The starting design is a nanobody set against a DUF5333 family protein from Roseobacteraceae, possibly a single domain of it.

Target: MAQAKQDPMMGAAALSAAIHIARDCDGIGLVGGQSEADFLQSASKTLKRQGFRRQAVLKLVYYSKAGVLAKATDQLLAGVGASLADKRALCGHGRKVVGANDLVGQFLERN

Starting nanobody: DVQLQASGGGSVQAGGSLRLSCVASQNISDFIFMGWYRQVPGSQRERVALILGDGTNYAGSVEGRFTISRDNAKNSIYLQMNNLKPEDSAVYYCRAASLFLYWGQGTQVTVSS

The two are predicted to dock like this:
Amino acid sequence: MAQAKQDPMMGAAALSAAIHIARDCDGIGLVGGQSEADFLQSASKTLKRQGFRRQAVLKLVYYSKAGVLAKATDQLLAGVGASLADKRALCGHGRKVVGANDLVGQFLERN
Amino acid sequence: DVQLQASGGGSVQAGGSLRLSCVASQNISDFIFMGWYRQVPGSQRERVALILGDGTNYAGSVEGRFTISRDNAKNSIYLQMNNLKPEDSAVYYCRAASLFLYWGQGTQVTVSS
């Protein structure tokens, strides 16, 4: 039900959240059955065009809790009662939005 | 703002073929993925075919009969639909994703027995 103007940082945060959901939540994967590596390879071109460098993308989804993008991911999840540290809440949200017209769910499908 | 214009739907007898086209208002190499979804009344949209990176993926019900393709120079993707069955009747939607969700208008495909 989010109708706000699109913000590239919010979109990147939603992508990060989706990747973590796909990693951690049974029965939910990335769209098209793609491996995380193949998905990120395709995504890096788009994120680079949006002003995100490849290293920033990799740090966000693989390695880092630091920086404004990581904080944006935590804030996005907190807004729906979830966090990366609470697998039950994270996967509950994932199941709610998988395959939906949703910033996070758009990257997810049931597998 | 991204616009997707889908075309190529129509009516055809079972066993026939149709080709759907979707033209984007921006360079399609900038999308994380593009694809085709379909919807029959009363159901959610379902994935039919998807291009992500160099890979393609198909729903099991269409594999071997449908082929998705991309032409970067024309900012377009296509869905070649062969050996059509009445079960393929649906509204077909072009979809693209960057950091945000984009859908084209639907195009009706009707396959009669």

Residues are numbered sequentially along each chain, without an antibody numbering scheme. All structures here are predicted, and each effect reflects a computed assessment of the interface, not an experiment.

In CDR1, D30 forms a salt bridge with target R49, while I32 rests against target F39, A43, T46 and F107. CDR2 lies along the target's V31–Q34 loop. CDR3 reaches target Q6–G11 through L99 and F100 and also hydrogen-bonds to target Q106. From the framework, R47 pairs with target E109. This design is the current lead until a variant outranks it.

## Variant 1: position 98

S98I replaces a CDR3 serine that only grazes target T46 and F107. The variant ranks far worse. Isoleucine makes little contact itself, and binder D30 no longer lies against target R49. A bulky, branched side chain may disturb the loop here without burying useful surface.

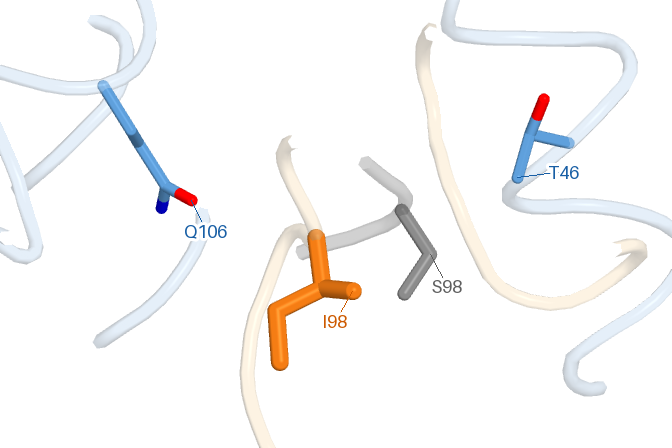
S98I near target T46 and Q106, with the old side chain gray, the new one orange and target residues blue. Each close-up shows one of several predicted models, with close polar atoms joined by dashes; some don't hold up in repeat predictions, and the text doesn't count them.

## Variant 2: position 52

L52I alters a CDR2 leucine touching target Q34, F39 and S42. The ranking is essentially unchanged, so the current lead stays. Isoleucine keeps Q34 and F39 but lets go of S42, suggesting that either aliphatic shape serves this patch.

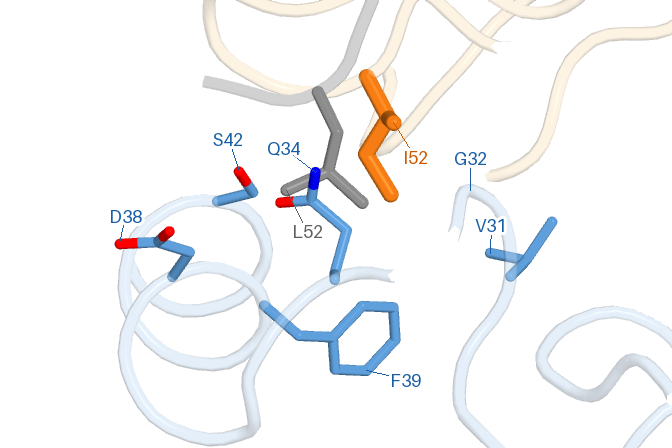
L52I with target Q34, F39 and S42.

## Variant 3: positions 29, 30 and 98

In S29I+D30S+S98L, binder S29 starts out brushing target K45, D30 engages target T46 and R49, and S98 skims target T46 and F107. Predicted binding is much weaker, and the complex cannot be placed reliably. Losing the salt bridge or enlarging position 98 could be responsible, but the effects cannot be separated.

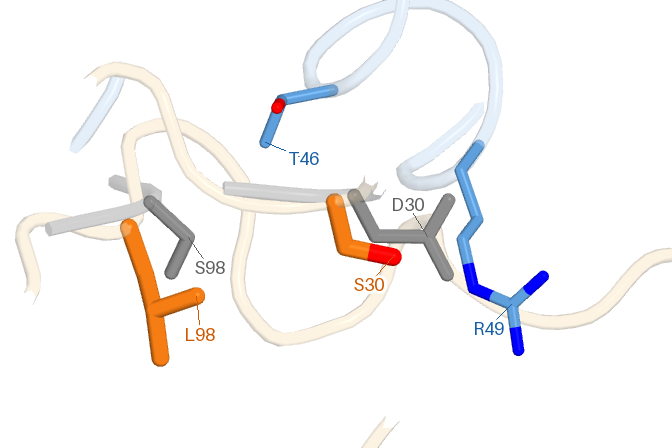
D30S and S98L overlaid on the earlier pose, near target T46 and R49.

## Variant 4: position 32

I32Y changes the CDR1 residue nestled among target F39, A43, T46 and F107. It underperforms badly in silico. No dependable binding arrangement emerges, plausibly because the ring is too large for this hollow in the existing pose.

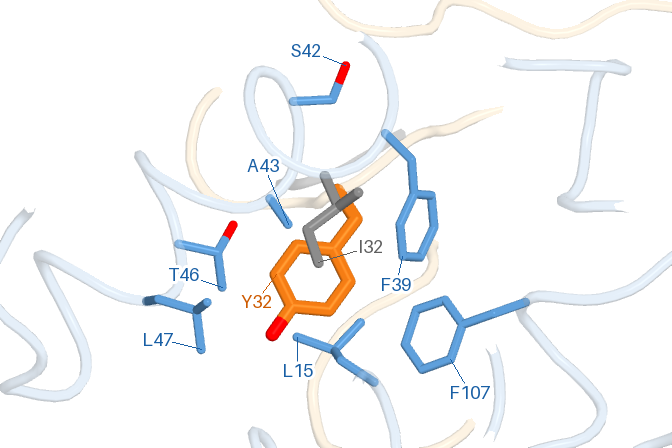
I32Y among target F39, A43, T46 and F107.

## Variant 5: position 101

L101K puts a charge in place of a CDR3 leucine that contacts target N101 and Q106, bonding to the latter through its backbone. This variant ranks worse. Lysine hydrogen-bonds to the target N101 backbone and touches D102, L103 and Q106, but the bond to Q106 is gone. That bond may be worth more than the long side chain's new contacts.

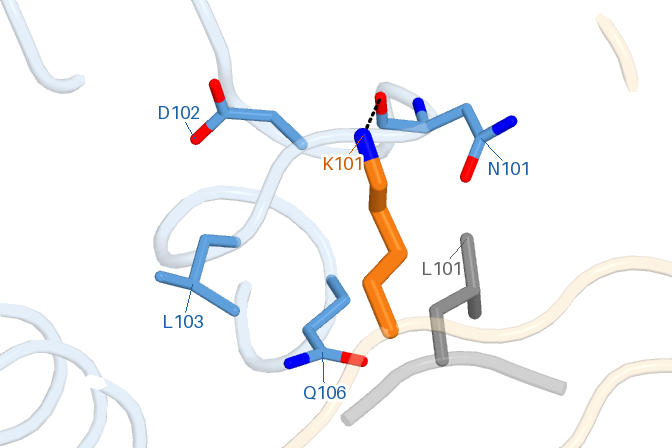
L101K beside target N101, D102, L103 and Q106.

## Variant 6: positions 30, 33 and 52

D30H+F33Y+L52I edits the partner of target R49, a phenylalanine touching target V31 and F107, and the leucine beside target Q34, F39 and S42. The combination is predicted to bind more tightly and becomes the current lead.

H30 keeps the backbone bond to T46 and hydrogen-bonds to R49, so the salt bridge appears dispensable. Y33 retains V31 and adds a hydrogen bond to the target Q106 backbone, a natural use for its hydroxyl. I52 covers the same residues as leucine. Since L52I alone is neutral, the CDR1 edits are the likelier contributors, though neither is isolated.

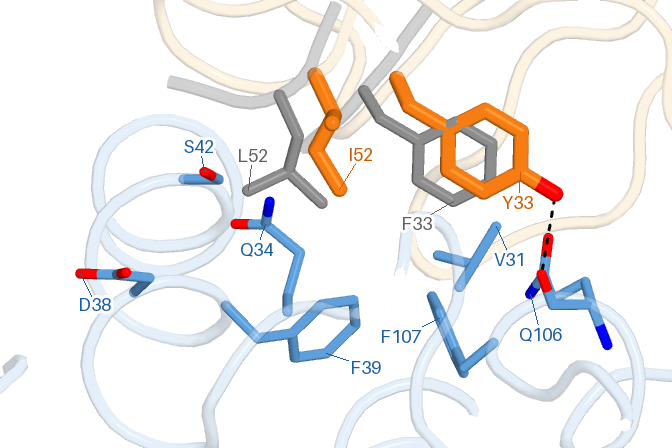
L52I and F33Y with target V31, Q34, F39, S42 and Q106.

## Variant 7: position 101

L101S shrinks a leucine that, in the current lead, lies against target N101, D102 and L103. It outperforms that lead in silico and is carried forward. Serine hydrogen-bonds to target Q106 through both backbone and side chain, and binder L99 gains a backbone bond to Q106 as S98 loses one. Unlike lysine, a short polar group seems well placed to meet this glutamine.

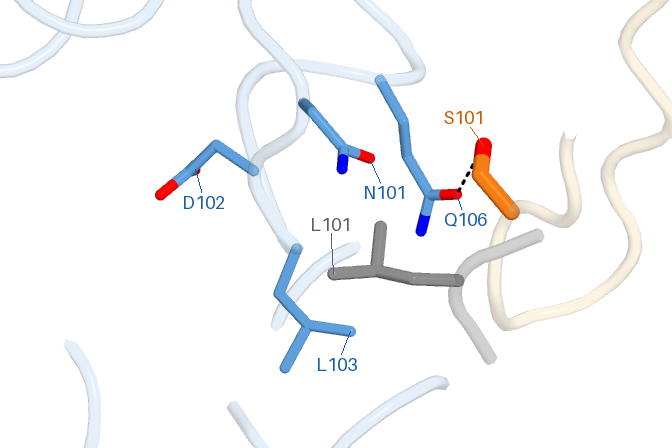
L101S beside target N101, D102, L103 and Q106.

## Variant 8: positions 32, 50 and 52

I32R+L50D+I52L changes residues touching target A43 and T46, target V31, and target Q34 and F39, respectively. The result ranks far worse, with no trustworthy pose. Leucine at 52 was tolerated earlier, so suspicion falls on the charges introduced at largely nonpolar contacts.

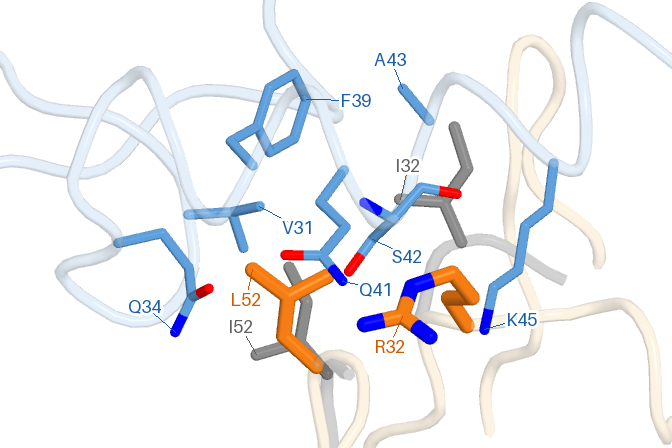
I32R and I52L overlaid on the earlier pose, near target Q34, F39, S42 and A43.

## Variant 9: position 102

Y102L removes a CDR3 tyrosine in only glancing contact with target Q6. Binding is predicted to be far weaker. Leucine finds no stable partner, while binder F100 loses target D7 and G11, and L99 loses its bond to target Q106. The tyrosine may therefore help by positioning its neighbours.

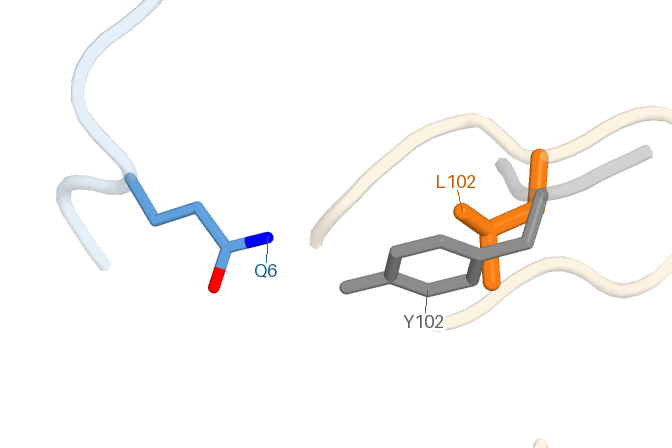
Y102L near target Q6.

## Variant 10: position 100

F100I replaces the CDR3 ring that spans target Q6, D7, G11 and L103. In silico, the variant falls far behind. Its placement on the target is uncertain. Isoleucine remains hydrophobic but probably lacks the reach and flat face needed to cover this surface.

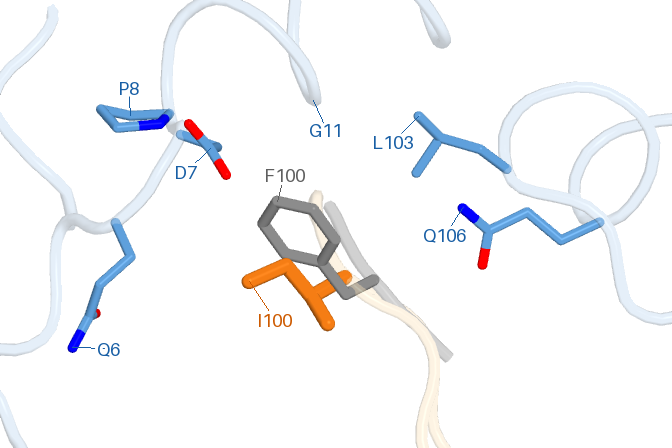
F100I with target Q6, D7, G11 and L103.

## Variant 11: position 31

F31Y adds a hydroxyl to a CDR1 ring at the fringe of target T46. The edit ranks worse. Tyrosine remains just as peripheral, while binder L50 and W103 lose contact with target V31 and N101, respectively. The local contacts offer no clear explanation.

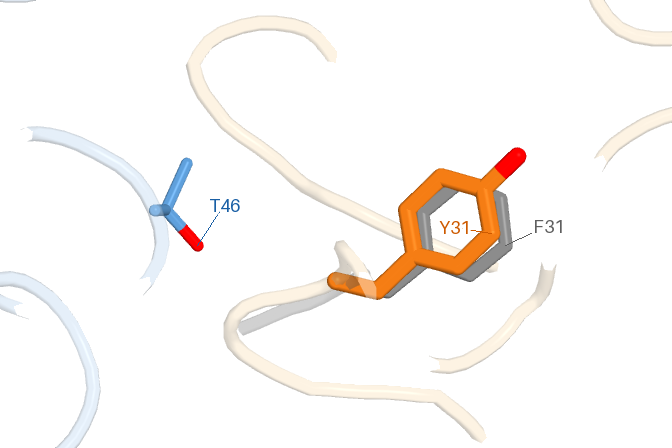
F31Y near target T46.

## Variant 12: position 95

R95K swaps a CDR3 arginine resting against target Q106 for another cation. Predicted binding is about the same, and the current lead stands. Lysine only brushes Q106 and binder S101 loses its backbone bond there, though Y33 gains target F107. Arginine's particular shape seems unimportant.

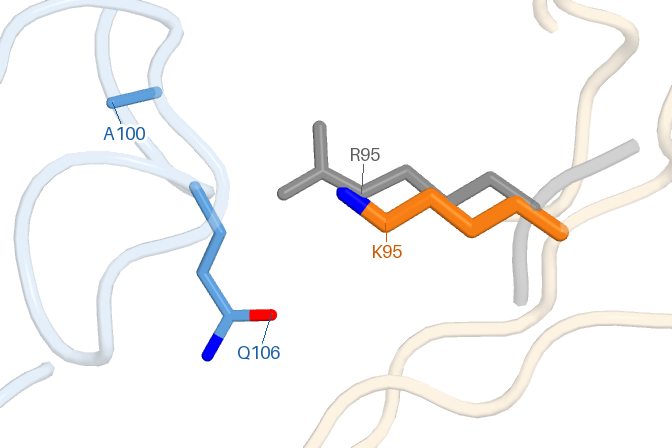
R95K near target A100 and Q106.

## Variant 13: position 32

I32F places a ring where isoleucine meets target A43 and T46. The variant ranks much worse and has no credible docked arrangement. Phenylalanine lacks tyrosine's hydroxyl yet fares similarly, pointing to bulk or shape as the problem.

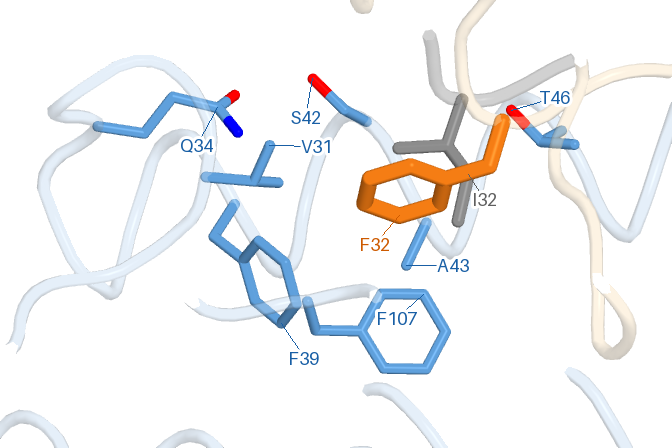
I32F among target F39, A43, T46 and F107.

## Variant 14: positions 29, 32 and 53

S29W+I32Y+G53S enlarges a serine with no lasting target contact, the isoleucine at target A43 and T46, and a CDR2 glycine just reaching target S42. Together they underperform in silico.

The pose shifts. W29 lies against target R49, S53 meets target S42 and K45, and Y32 hydrogen-bonds to target Q34 and the F39 backbone. However, binder H30 loses its bond to target T46, and L50 and I52 leave target V31 and F39. Tyrosine apparently can fit in a rearranged interface, but at the cost of established contacts.

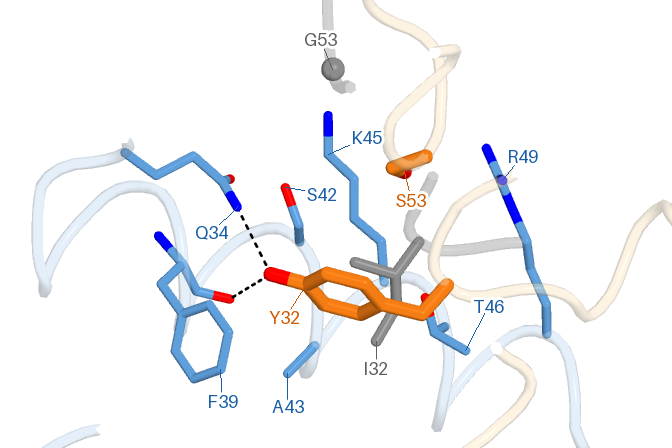
I32Y and G53S with target Q34, F39, S42, K45 and T46.

## Variant 15: positions 29, 52 and 99

S29G+I52Q+L99R alters the uncontacted serine, the isoleucine at target Q34 and F39, and a leucine lodged among target P8, G11, T46 and Q50. The variant is predicted to bind far more weakly, and no reliable pose is found. Making hydrophobic contacts polar or charged is a plausible cause, although no single edit can be blamed.

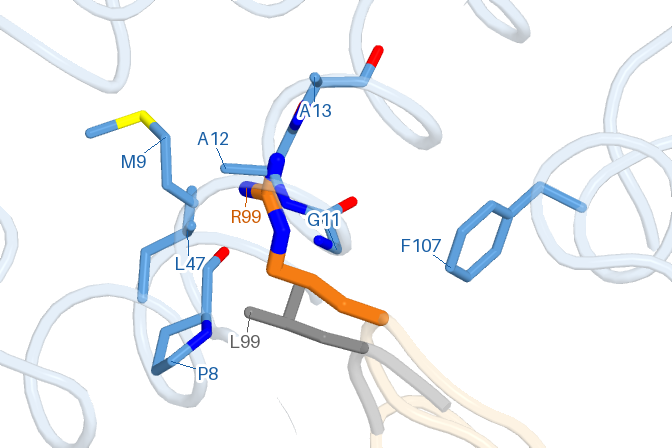
L99R overlaid on the earlier pose, near target P8, G11, A12 and L47.

## Variant 16: position 29

S29D adds a negative charge at a CDR1 position with no consistent target partner. It ranks level with the current lead and is not kept. Aspartate approaches target K45 only loosely, and such an exposed pairing probably contributes little.

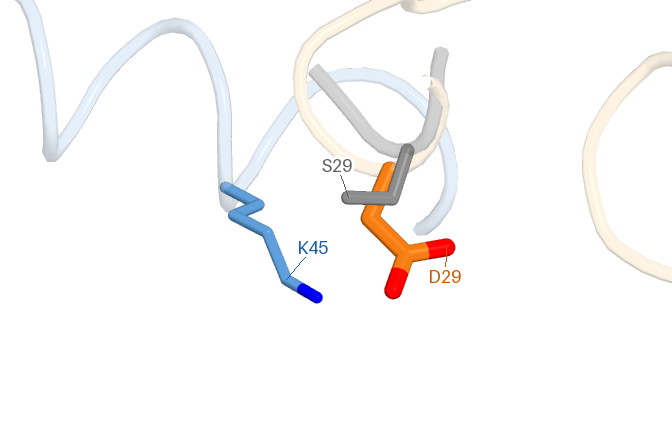
S29D near target K45.

## Variant 17: position 97

A97V enlarges a CDR3 alanine that scarcely reaches target Q106. This variant ranks better and takes the lead. Valine sits against target Q106 and F107, while binder I32 regains target F39, L99 adds target A12, and R95 leaves Q106. The extra methyl groups likely fill a small gap beside F107.

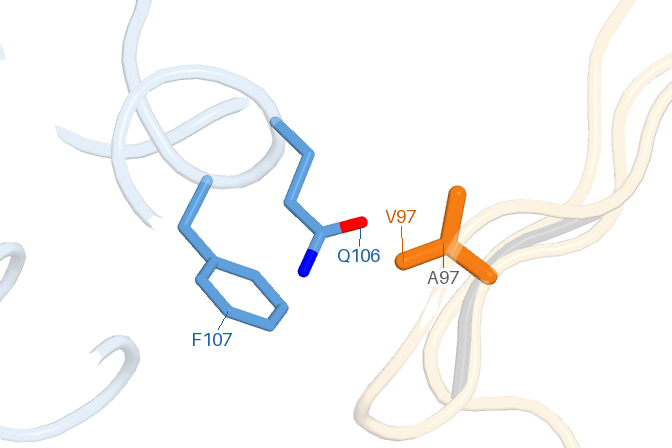
A97V with target Q106 and F107.

## The resulting design

The best design carries D30H+F33Y+L52I+A97V+L101S. It ranks far better than the start, and its interface is predicted with confidence.

Final nanobody: DVQLQASGGGSVQAGGSLRLSCVASQNISHFIYMGWYRQVPGSQRERVALIIGDGTNYAGSVEGRFTISRDNAKNSIYLQMNNLKPEDSAVYYCRAVSLFSYWGQGTQVTVSS

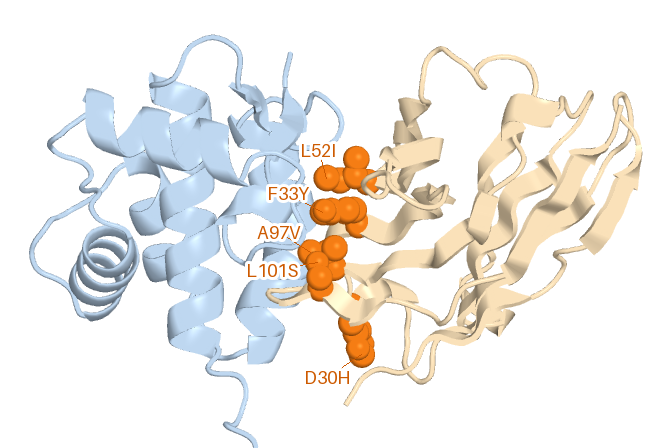
The whole final complex, with the target pale blue, the binder pale orange and side chains that differ from the start as orange spheres.

The predictions favor closely fitted hydrophobic side chains against the target's helices: isoleucine at binder 32 by F39, A43 and F107, valine at 97 by F107, and phenylalanine at 100 across Q6–G11. Leucines at 50 and 99 and either aliphatic isomer at 52 complete the nonpolar contacts, although 50 and 99 were changed only in combinations.

Target Q106 is the main polar anchor, served by serine at binder 101, tyrosine at 33 and the backbone of 99. Histidine at 30 is compatible with target R49. The predictions also favor keeping binder S98, F31 and Y102, despite their modest direct contacts. They argue against rings at 32, bulk at 98, lysine at 101 and, less certainly, charges at the hydrophobic contacts.